Researcher: The target is a DUF1659 domain-containing protein from Lysinibacillus: MANENFLHATLRLKYVEGYNEQNEPTFTTKSYRNIAKTHSVEDLVAVAQGMASLSSQALAGIEKQETSELT

The starting nanobody, numbered sequentially, is: QVQLVESGGGLVQPGGSLRLSCVASGFTGSVLAVNWFRQAPGKEREFVAGVLYIGHRPYYADSVKGRFTVSRDDAKNTVYLQMNSLKPEDTGVYYCKRRSSHGDDYLWGQGTQVTVSS

Co-folded model of the target and the binder:
């Protein structure tokens, strides 16, 4: 029987850095490593939005990257 | 793989309206923005409109501001371009392009033809 065991997570906030020659947005990322495992997407989004409210750049995305081992 | 398919183009008289659709199919990914471009024969592809997904923050080229509106139906993985008060200079093939920091910034759809002619 296979198992999945959480190892670590990173929360990534994507911000609009500017616009290129083709008027497409360009993005920069602020990463917060060592995020504890969570059961609530809503909590992560609320925290991310709170952090983003302090930035002069527009928030463009919120991502969670998780790594787990399979045994 | 995300595929982007444009539709809704056609022949319309000046002053008319069309609504274009950009449907993502296959796998859903993290999408930061979707941009609309157009290309007339013999001309370079030009930016028309786009939207930042978080907060639904649209942005427009000056030439279409006030006439075009971007909207979404996330349940259908679809971005719309509502084009009102169409002019002959709006004629061209319209493309949508997905923007992501994970390497799919160069994905183009097949395009949909819009012709504004009396």
């Amino acid at each position: 029987m296979a198992n999945e065991n959480f190892l670590h997570a990173t929360l990534r906030l994507k911000y609009v850095e500017g616009y290129n020659e083709q008027n497409e947005p360009t993005f920069t990322t602020k990463s917060y490593r060592n995020i504890a495992k969570t059961h609530s997407v809503e909590d992560l989004v609320a925290v991310a939005q709170g952090m983003a409210s302090l930035s002069s750049q527009a928030l463009a995305g919120i991502e969670k990257q998780e790594t787990s081992e399979l045994t | 793989q995300v595929q982007l398919v444009e539709s809704g183009g056609g022949l319309v008289q000046p002053g008319g309206s069309l609504r274009l659709s950009c449907v993502a199919s296959g796998f859903t990914g993290s999408v930061l923005a979707v941009n609309w471009f157009r290309q007339a024969p013999g001309k370079e592809r030009e930016f028309v409109a786009g939207v930042l997904y978080i907060g639904h923050r649209p942005y427009y080229a000056d030439s279409v501001k006030g006439r075009f509106t971007v909207s979404r139906d996330d349940a259908k993985n679809t971005v719309y371009l509502q084009m009102n008060s169409l002019k002959p200079e709006d004629t061209g093939v319209y493309y949508c392009k997905r923007r992501s920091s994970h390497g799919d910034d160069y994905l183009w759809g097949q395009g949909t033809q819009v012709t504004v002619s009396s």

Modeller: All structures and outcomes here are computed, not measured.

Researcher: Does A33L loosen the binder's hold on the target?

Modeller: No, the predicted hold becomes firmer. In CDR1, the binder's Ala33 only grazes target Pro25 and Phe27. Leucine packs against Phe27, probably because its longer nonpolar side chain reaches the ring better. This becomes the running best.

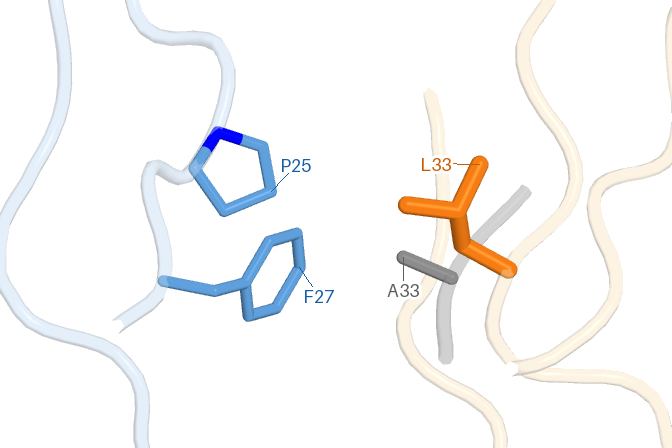
A33L beside target Pro25 and Phe27, with the old side chain gray, the new orange and target residues blue. The close-ups each come from a single predicted structure, whose polar contacts are dashed; a bond that most other predictions lack is treated as absent in the text.

Researcher: Predict which way G29S/I54L/S101F shifts affinity.

Modeller: Sharply upward, in the prediction. Ser101 in CDR3 offers just a backbone hydrogen bond to target Lys14. Phenylalanine keeps it and lies against target Arg12, Lys14, Gly61, Ile62 and Glu63. In CDR2, Leu54 meets target Leu59 and Ala60 instead of Ala60 and Gly61, while Ser29 makes no lasting contact. The ring's broad coverage is the likeliest cause, though nothing isolates it. All three carry forward in the running best.

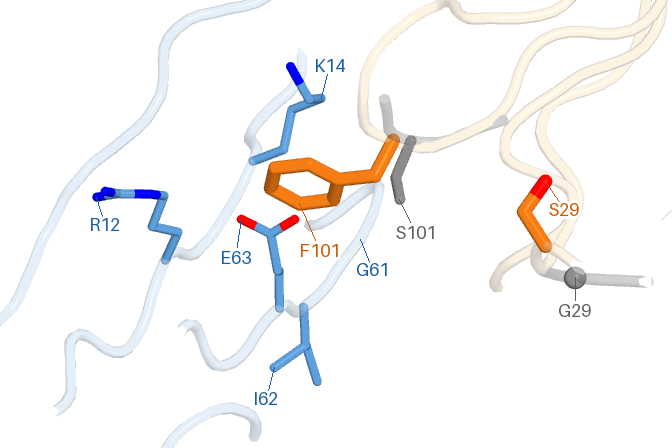
S101F and G29S, with target Arg12, Lys14 and Gly61 to Glu63.

Researcher: Explain what N35S/Y59H/F101Y does to binding.

Modeller: It greatly impairs predicted binding. The binder's Tyr59 in CDR2 covers target Tyr19, Glu24 and Pro25; the smaller histidine keeps only Tyr19. Tyr101 hydrogen-bonds to the target's Ile62 backbone but packs only against Lys14 and Gly61. Position 35 grazes target Glu24 either way. The new bond apparently cannot offset the lost packing.

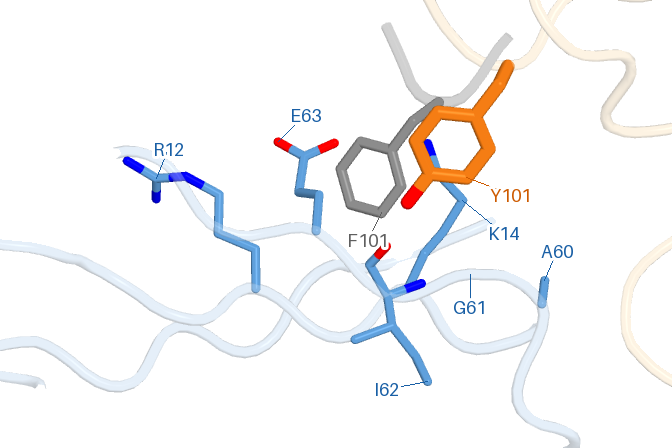
F101Y with target Arg12, Lys14 and Ala60 to Glu63.

Researcher: Does L32K/Y59N/F101R weaken or strengthen binding?

Modeller: It weakens predicted binding severely, leaving no reliable bound arrangement to read new contacts from. The binder's Leu32 normally rests on target Lys14, Phe27 and Ala60. Lys32 and Arg101 would bring positive charges near the target's Lys14, which may repel them, and Asn59 lacks tyrosine's ring.

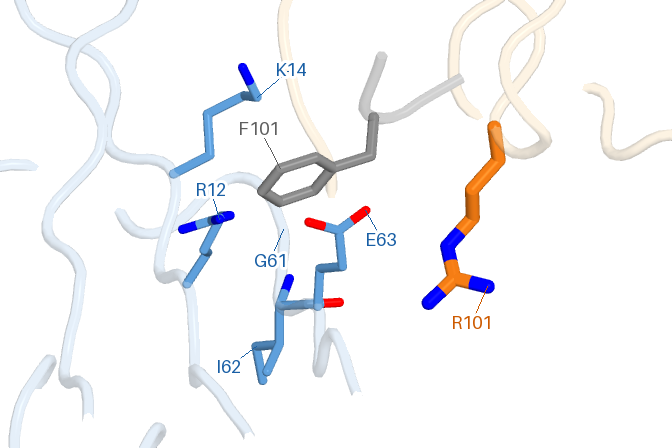
F101R overlaid on the earlier pose, with target Arg12, Lys14 and Glu63.

Researcher: Does V34M/R57T/P58T reduce the binder's hold?

Modeller: Yes, the modelled hold is reduced. Arg57 in CDR2 hydrogen-bonds to the target's Leu59 backbone, whereas the shorter threonine merely brushes target Tyr19. The binder's Tyr59 also loses target Glu24. Positions 34 and 58 make no stable contact, but could affect loop shape.

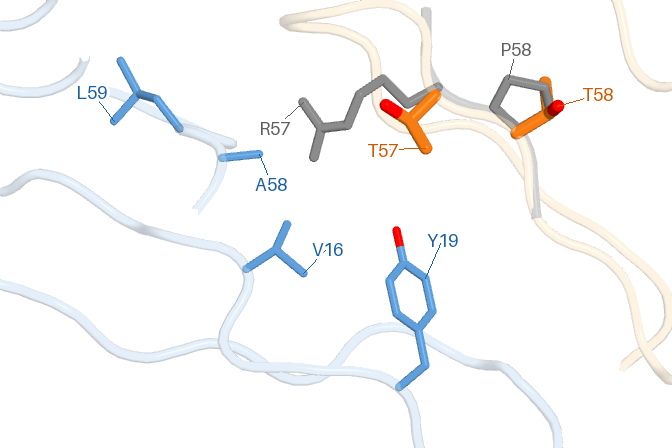
R57T and P58T, with target Val16, Tyr19, Ala58 and Leu59.

Researcher: Which way does G55T move affinity?

Modeller: Predicted affinity drops steeply. The binder's Gly55 has no regular contact, and threonine only skims target Leu59. Yet Arg57 loses its hydrogen bond, and binder Tyr59 and His102 lose packing on target Glu24 and Glu63 respectively. Glycine may allow a CDR2 backbone shape that branched threonine resists.

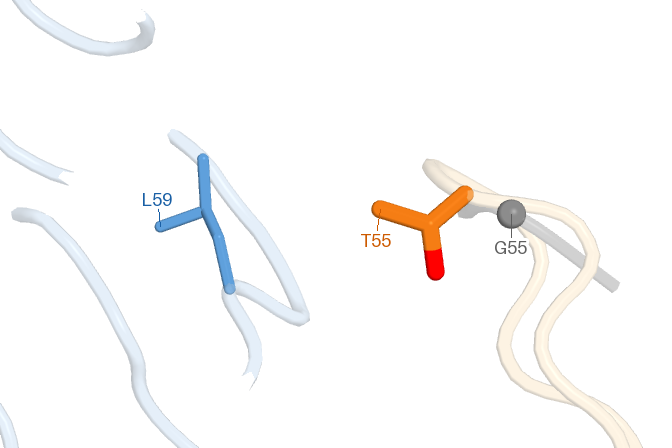
G55T beside target Leu59.

Researcher: What does L52T/L54F/F101T do to binding?

Modeller: It badly impairs modelled binding, and no dependable complex emerges. The binder's Leu52 in CDR2 normally leans on target Phe27. Threonines at 52 and 101 offer less nonpolar surface, while Phe54 adds bulk beside target Leu59 and Ala60. Any could be responsible.

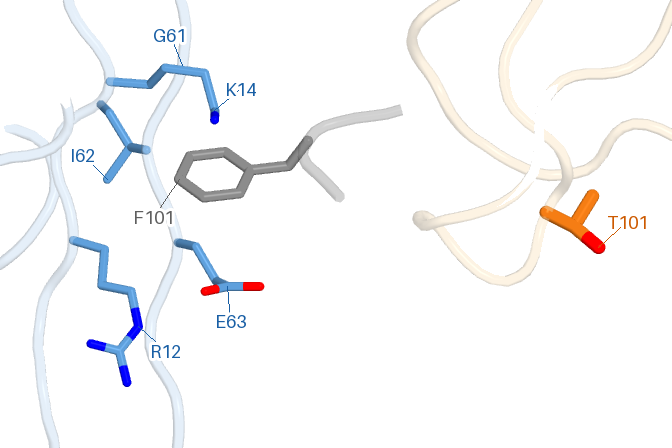
F101T overlaid on the earlier pose, with target Arg12, Lys14 and Gly61 to Glu63.

Researcher: Is binding weaker or stronger with R57V/Y59D/F101D?

Modeller: Far weaker, by prediction, with the binder's placement uncertain. Valine cannot make Arg57's side-chain hydrogen bond, and the aspartates replace two contacting rings with negative charges near target Glu24 and Glu63. Both lost packing and repulsion are plausible.

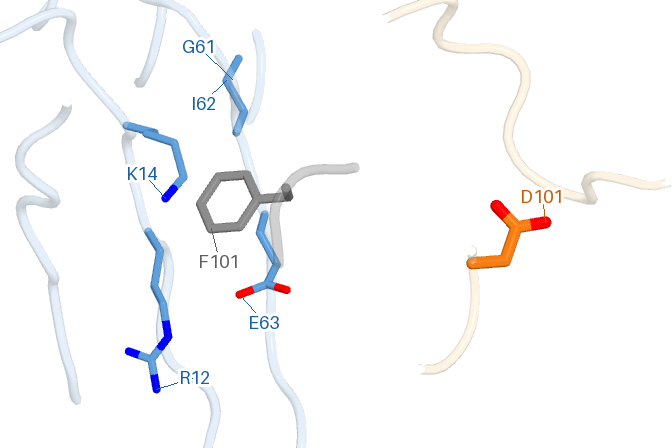
F101D overlaid on the earlier pose, with target Arg12, Lys14 and Glu63.

Researcher: Does L52E/L54F/Y59R loosen the hold?

Modeller: Yes, the computed hold is much looser, with no trustworthy placement. Charged residues replace the binder's Leu52, against target Phe27, and Tyr59, against target Tyr19 and Pro25. Burying charge on such surfaces usually costs favorable contact with water. Phe54's share is unclear.

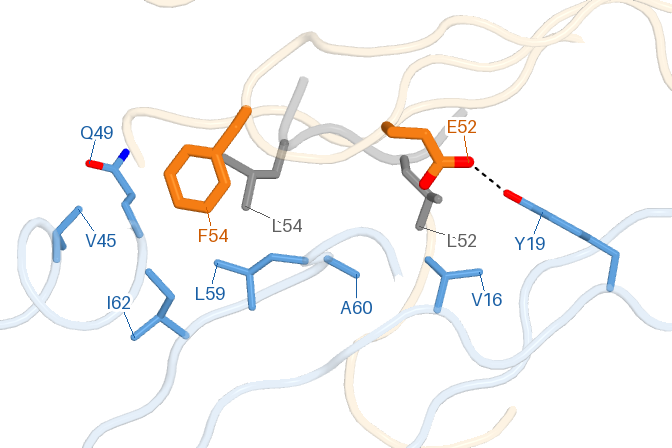
L54F and L52E, with target Val16, Tyr19, Leu59 and Ala60.

Researcher: Predict how L52A/L54F/R57S shifts affinity.

Modeller: Affinity likely falls a long way, and the binding geometry is unresolved. Ala52 and Ser57 are probably too short to reach their former partners, target Phe27 and the Leu59 backbone. Phe54 recurs in these losses, but never alone.

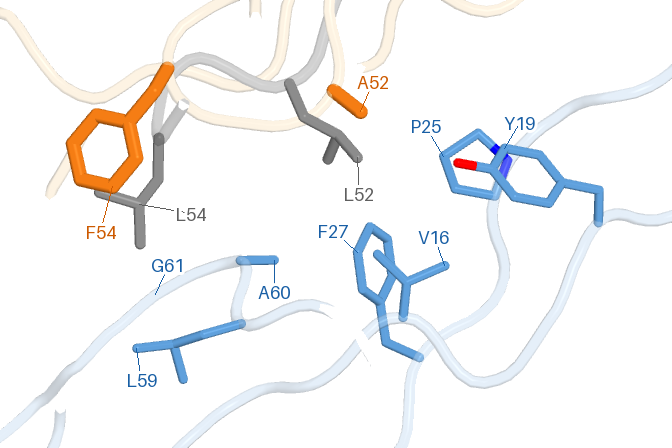
L52A and L54F overlaid on the earlier pose, with target Phe27, Leu59 and Ala60.

Researcher: Explain the effect of L52T/R57E/Y59W.

Modeller: Predicted binding suffers heavily, with no convincing complex. Glu57 cannot donate arginine's hydrogen bond to the target backbone, and Thr52 offers target Phe27 less surface. Trp59 stays aromatic but may be oversized beside target Tyr19 and Pro25.

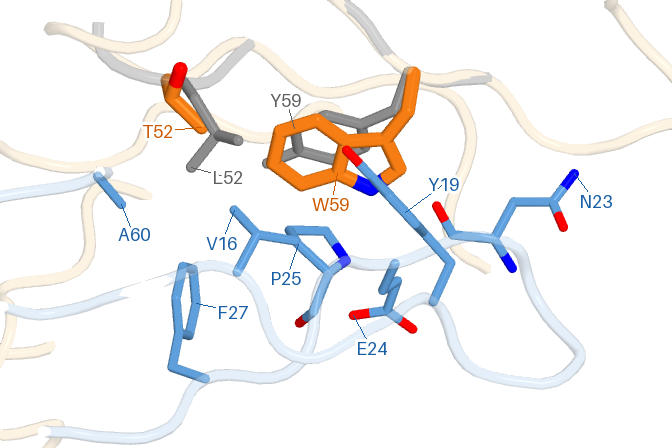
Y59W and L52T overlaid on the earlier pose, with target Tyr19, Pro25 and Phe27.

Researcher: Does L32A/L54K/Y59H weaken or strengthen binding?

Modeller: It weakens modelled binding greatly, leaving the pose in doubt. Ala32 shortens the side chain spanning target Lys14, Phe27 and Ala60, Lys54 brings charge toward nonpolar target Leu59, and His59 shrinks the binder's ring. Each plausibly erodes packing.

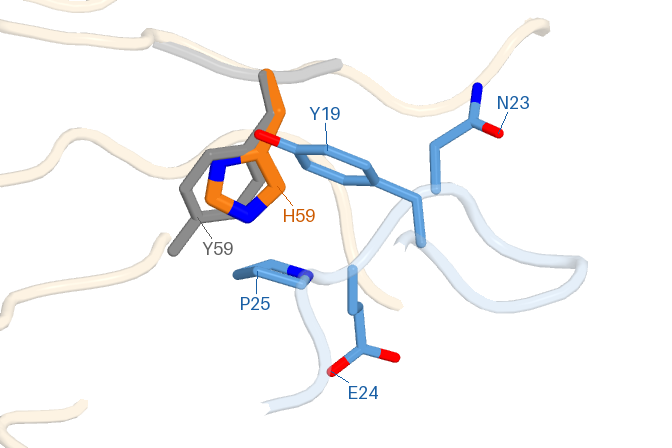
Y59H overlaid on the earlier pose, with target Tyr19, Glu24 and Pro25.

Researcher: Does R57K reduce the hold?

Modeller: Yes, drastically in the prediction, which finds no reliable pose. Lysine keeps the positive charge of the arginine bonded to the target's Leu59 backbone, so charge alone seems insufficient. The contacts do not explain so large a drop.

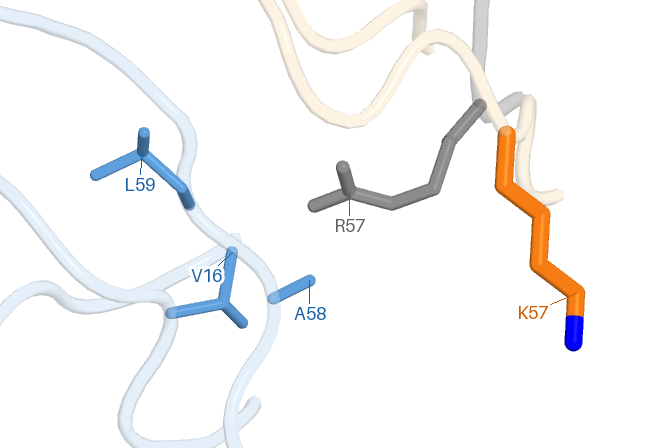
R57K with target Val16, Ala58 and Leu59.

Researcher: In which direction does H102R shift affinity?

Modeller: Neither; affinity is likely about unchanged. His102 in CDR3 packs against and hydrogen-bonds to target Glu63, while arginine forms a salt bridge with it. The exchange seems roughly even, so the running best keeps histidine.

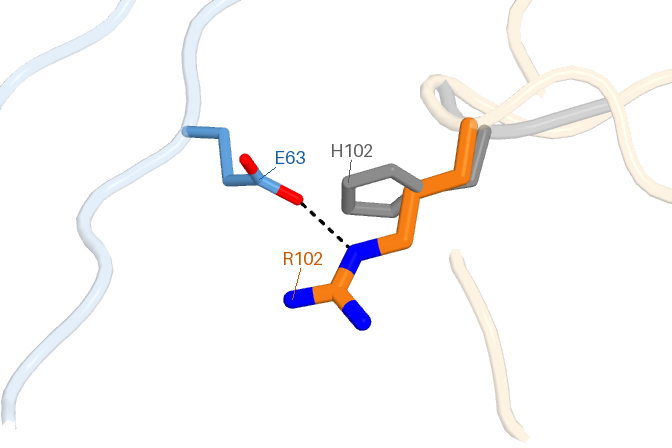
H102R beside target Glu63.

Researcher: What does L52F/L54S/F101I do to binding?

Modeller: It strongly impairs computed binding, and no clear arrangement remains. Phe52 may crowd target Phe27, Ser54 gives up leucine's nonpolar surface against target Leu59 and Ala60, and Ile101, though hydrophobic, lacks phenylalanine's flat face.

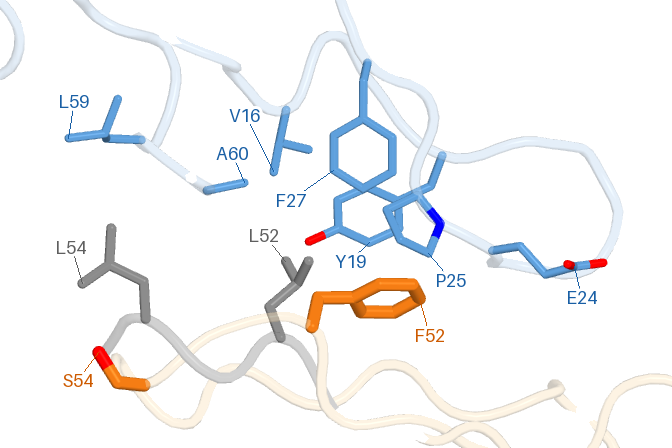
L52F and L54S overlaid on the earlier pose, with target Phe27, Leu59 and Ala60.

Researcher: Does L33G/Y59L/F101D strengthen or weaken binding?

Modeller: It is predicted to weaken it greatly, with no credible placement. Gly33 removes the side chain touching target Phe27, and the binder loses its rings at 59 and 101. Too little packing probably remains.

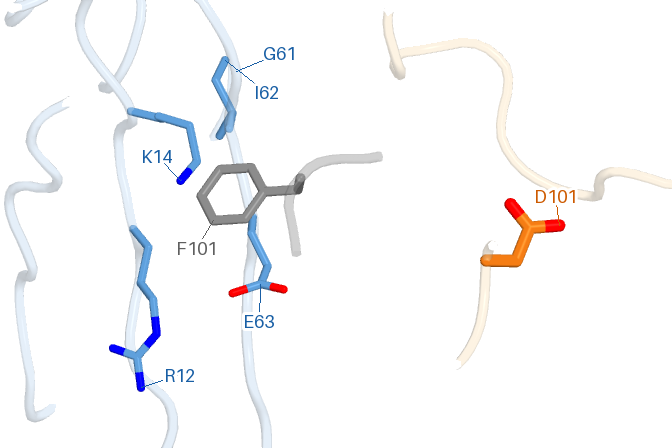
F101D overlaid on the earlier pose, with target Arg12, Lys14 and Gly61 to Glu63.

Researcher: Does L54M/Y59K/F101Y loosen the hold?

Modeller: Yes, the expected hold is far looser and the pose uncertain. Met54 and Tyr101 are chemically modest changes; Lys59 replaces the ring against target Tyr19 and Pro25 with a flexible, charged chain. That is the chief suspect, although Tyr101 also features in an earlier loss.

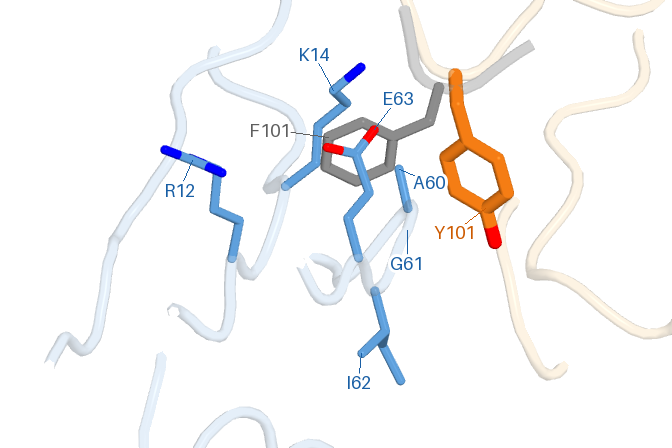
F101Y with target Arg12, Lys14 and Ala60 to Glu63.

Researcher: Predict the shift in affinity from R57I/H102R/G103D.

Modeller: Upward; affinity likely rises, and this becomes the running best. Ile57 gives up the backbone hydrogen bond and brushes target Tyr19 and Ala58, so that bond appears dispensable here. Arg102 only grazes target Glu63. Asp103 lightly touches target Lys14, where glycine had no lasting contact, and might ease that lysine's repulsion of the binder's nearby Arg99. However, Phe101 loses its backbone bond and binder Tyr59 loses target Glu24, so the contacts do not really explain the gain.

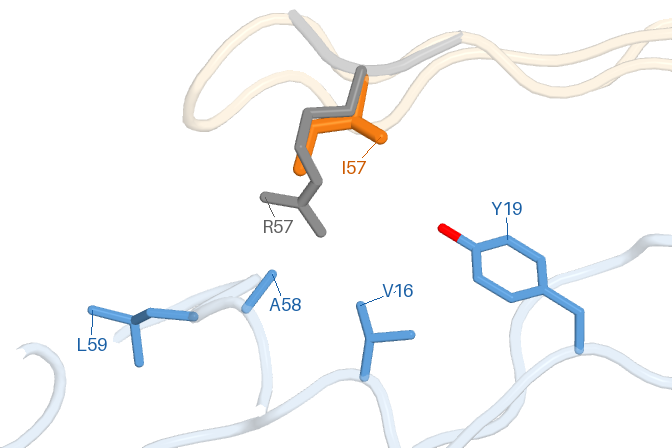
R57I with target Val16, Tyr19, Ala58 and Leu59.

Researcher: Which design is best overall?

Modeller: That last variant, carrying G29S/A33L/I54L/R57I/S101F/H102R/G103D. Its predicted binding far exceeds the start's, with moderate confidence in the interface: QVQLVESGGGLVQPGGSLRLSCVASGFTSSVLLVNWFRQAPGKEREFVAGVLYLGHIPYYADSVKGRFTVSRDDAKNTVYLQMNSLKPEDTGVYYCKRRSFRDDDYLWGQGTQVTVSS

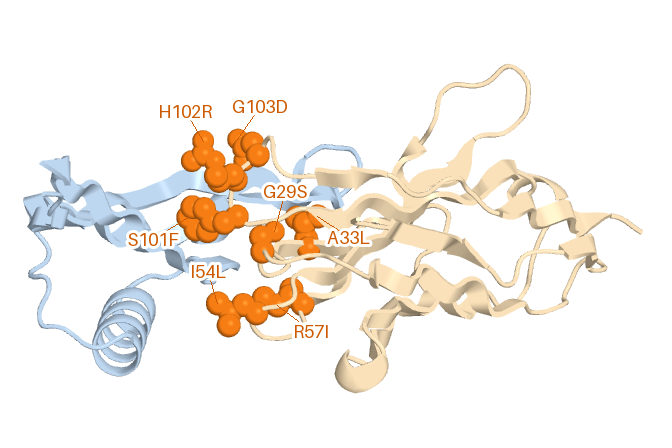
The final complex, with target pale blue, binder pale orange and changed side chains as orange spheres.

Researcher: What does this target want from a binder?

Modeller: The predictions favor nonpolar packing against its strands: leucines at binder positions 32, 33 and 52 around target Phe27, and another at 54 against target Leu59 and Ala60. They favor Tyr59 over target Tyr19 and Pro25, and Phe101 across target Arg12, Lys14 and Gly61 to Glu63. The binder's framework adds Phe47 against target Glu24, and hydrogen bonds from Tyr60 and Asp62 to target Asn23.

They disfavor charging or shrinking the leucines and the two main rings, though that evidence comes from combined changes. Single changes argue against threonine at 55 and lysine at 57, while 102 accepts histidine or arginine.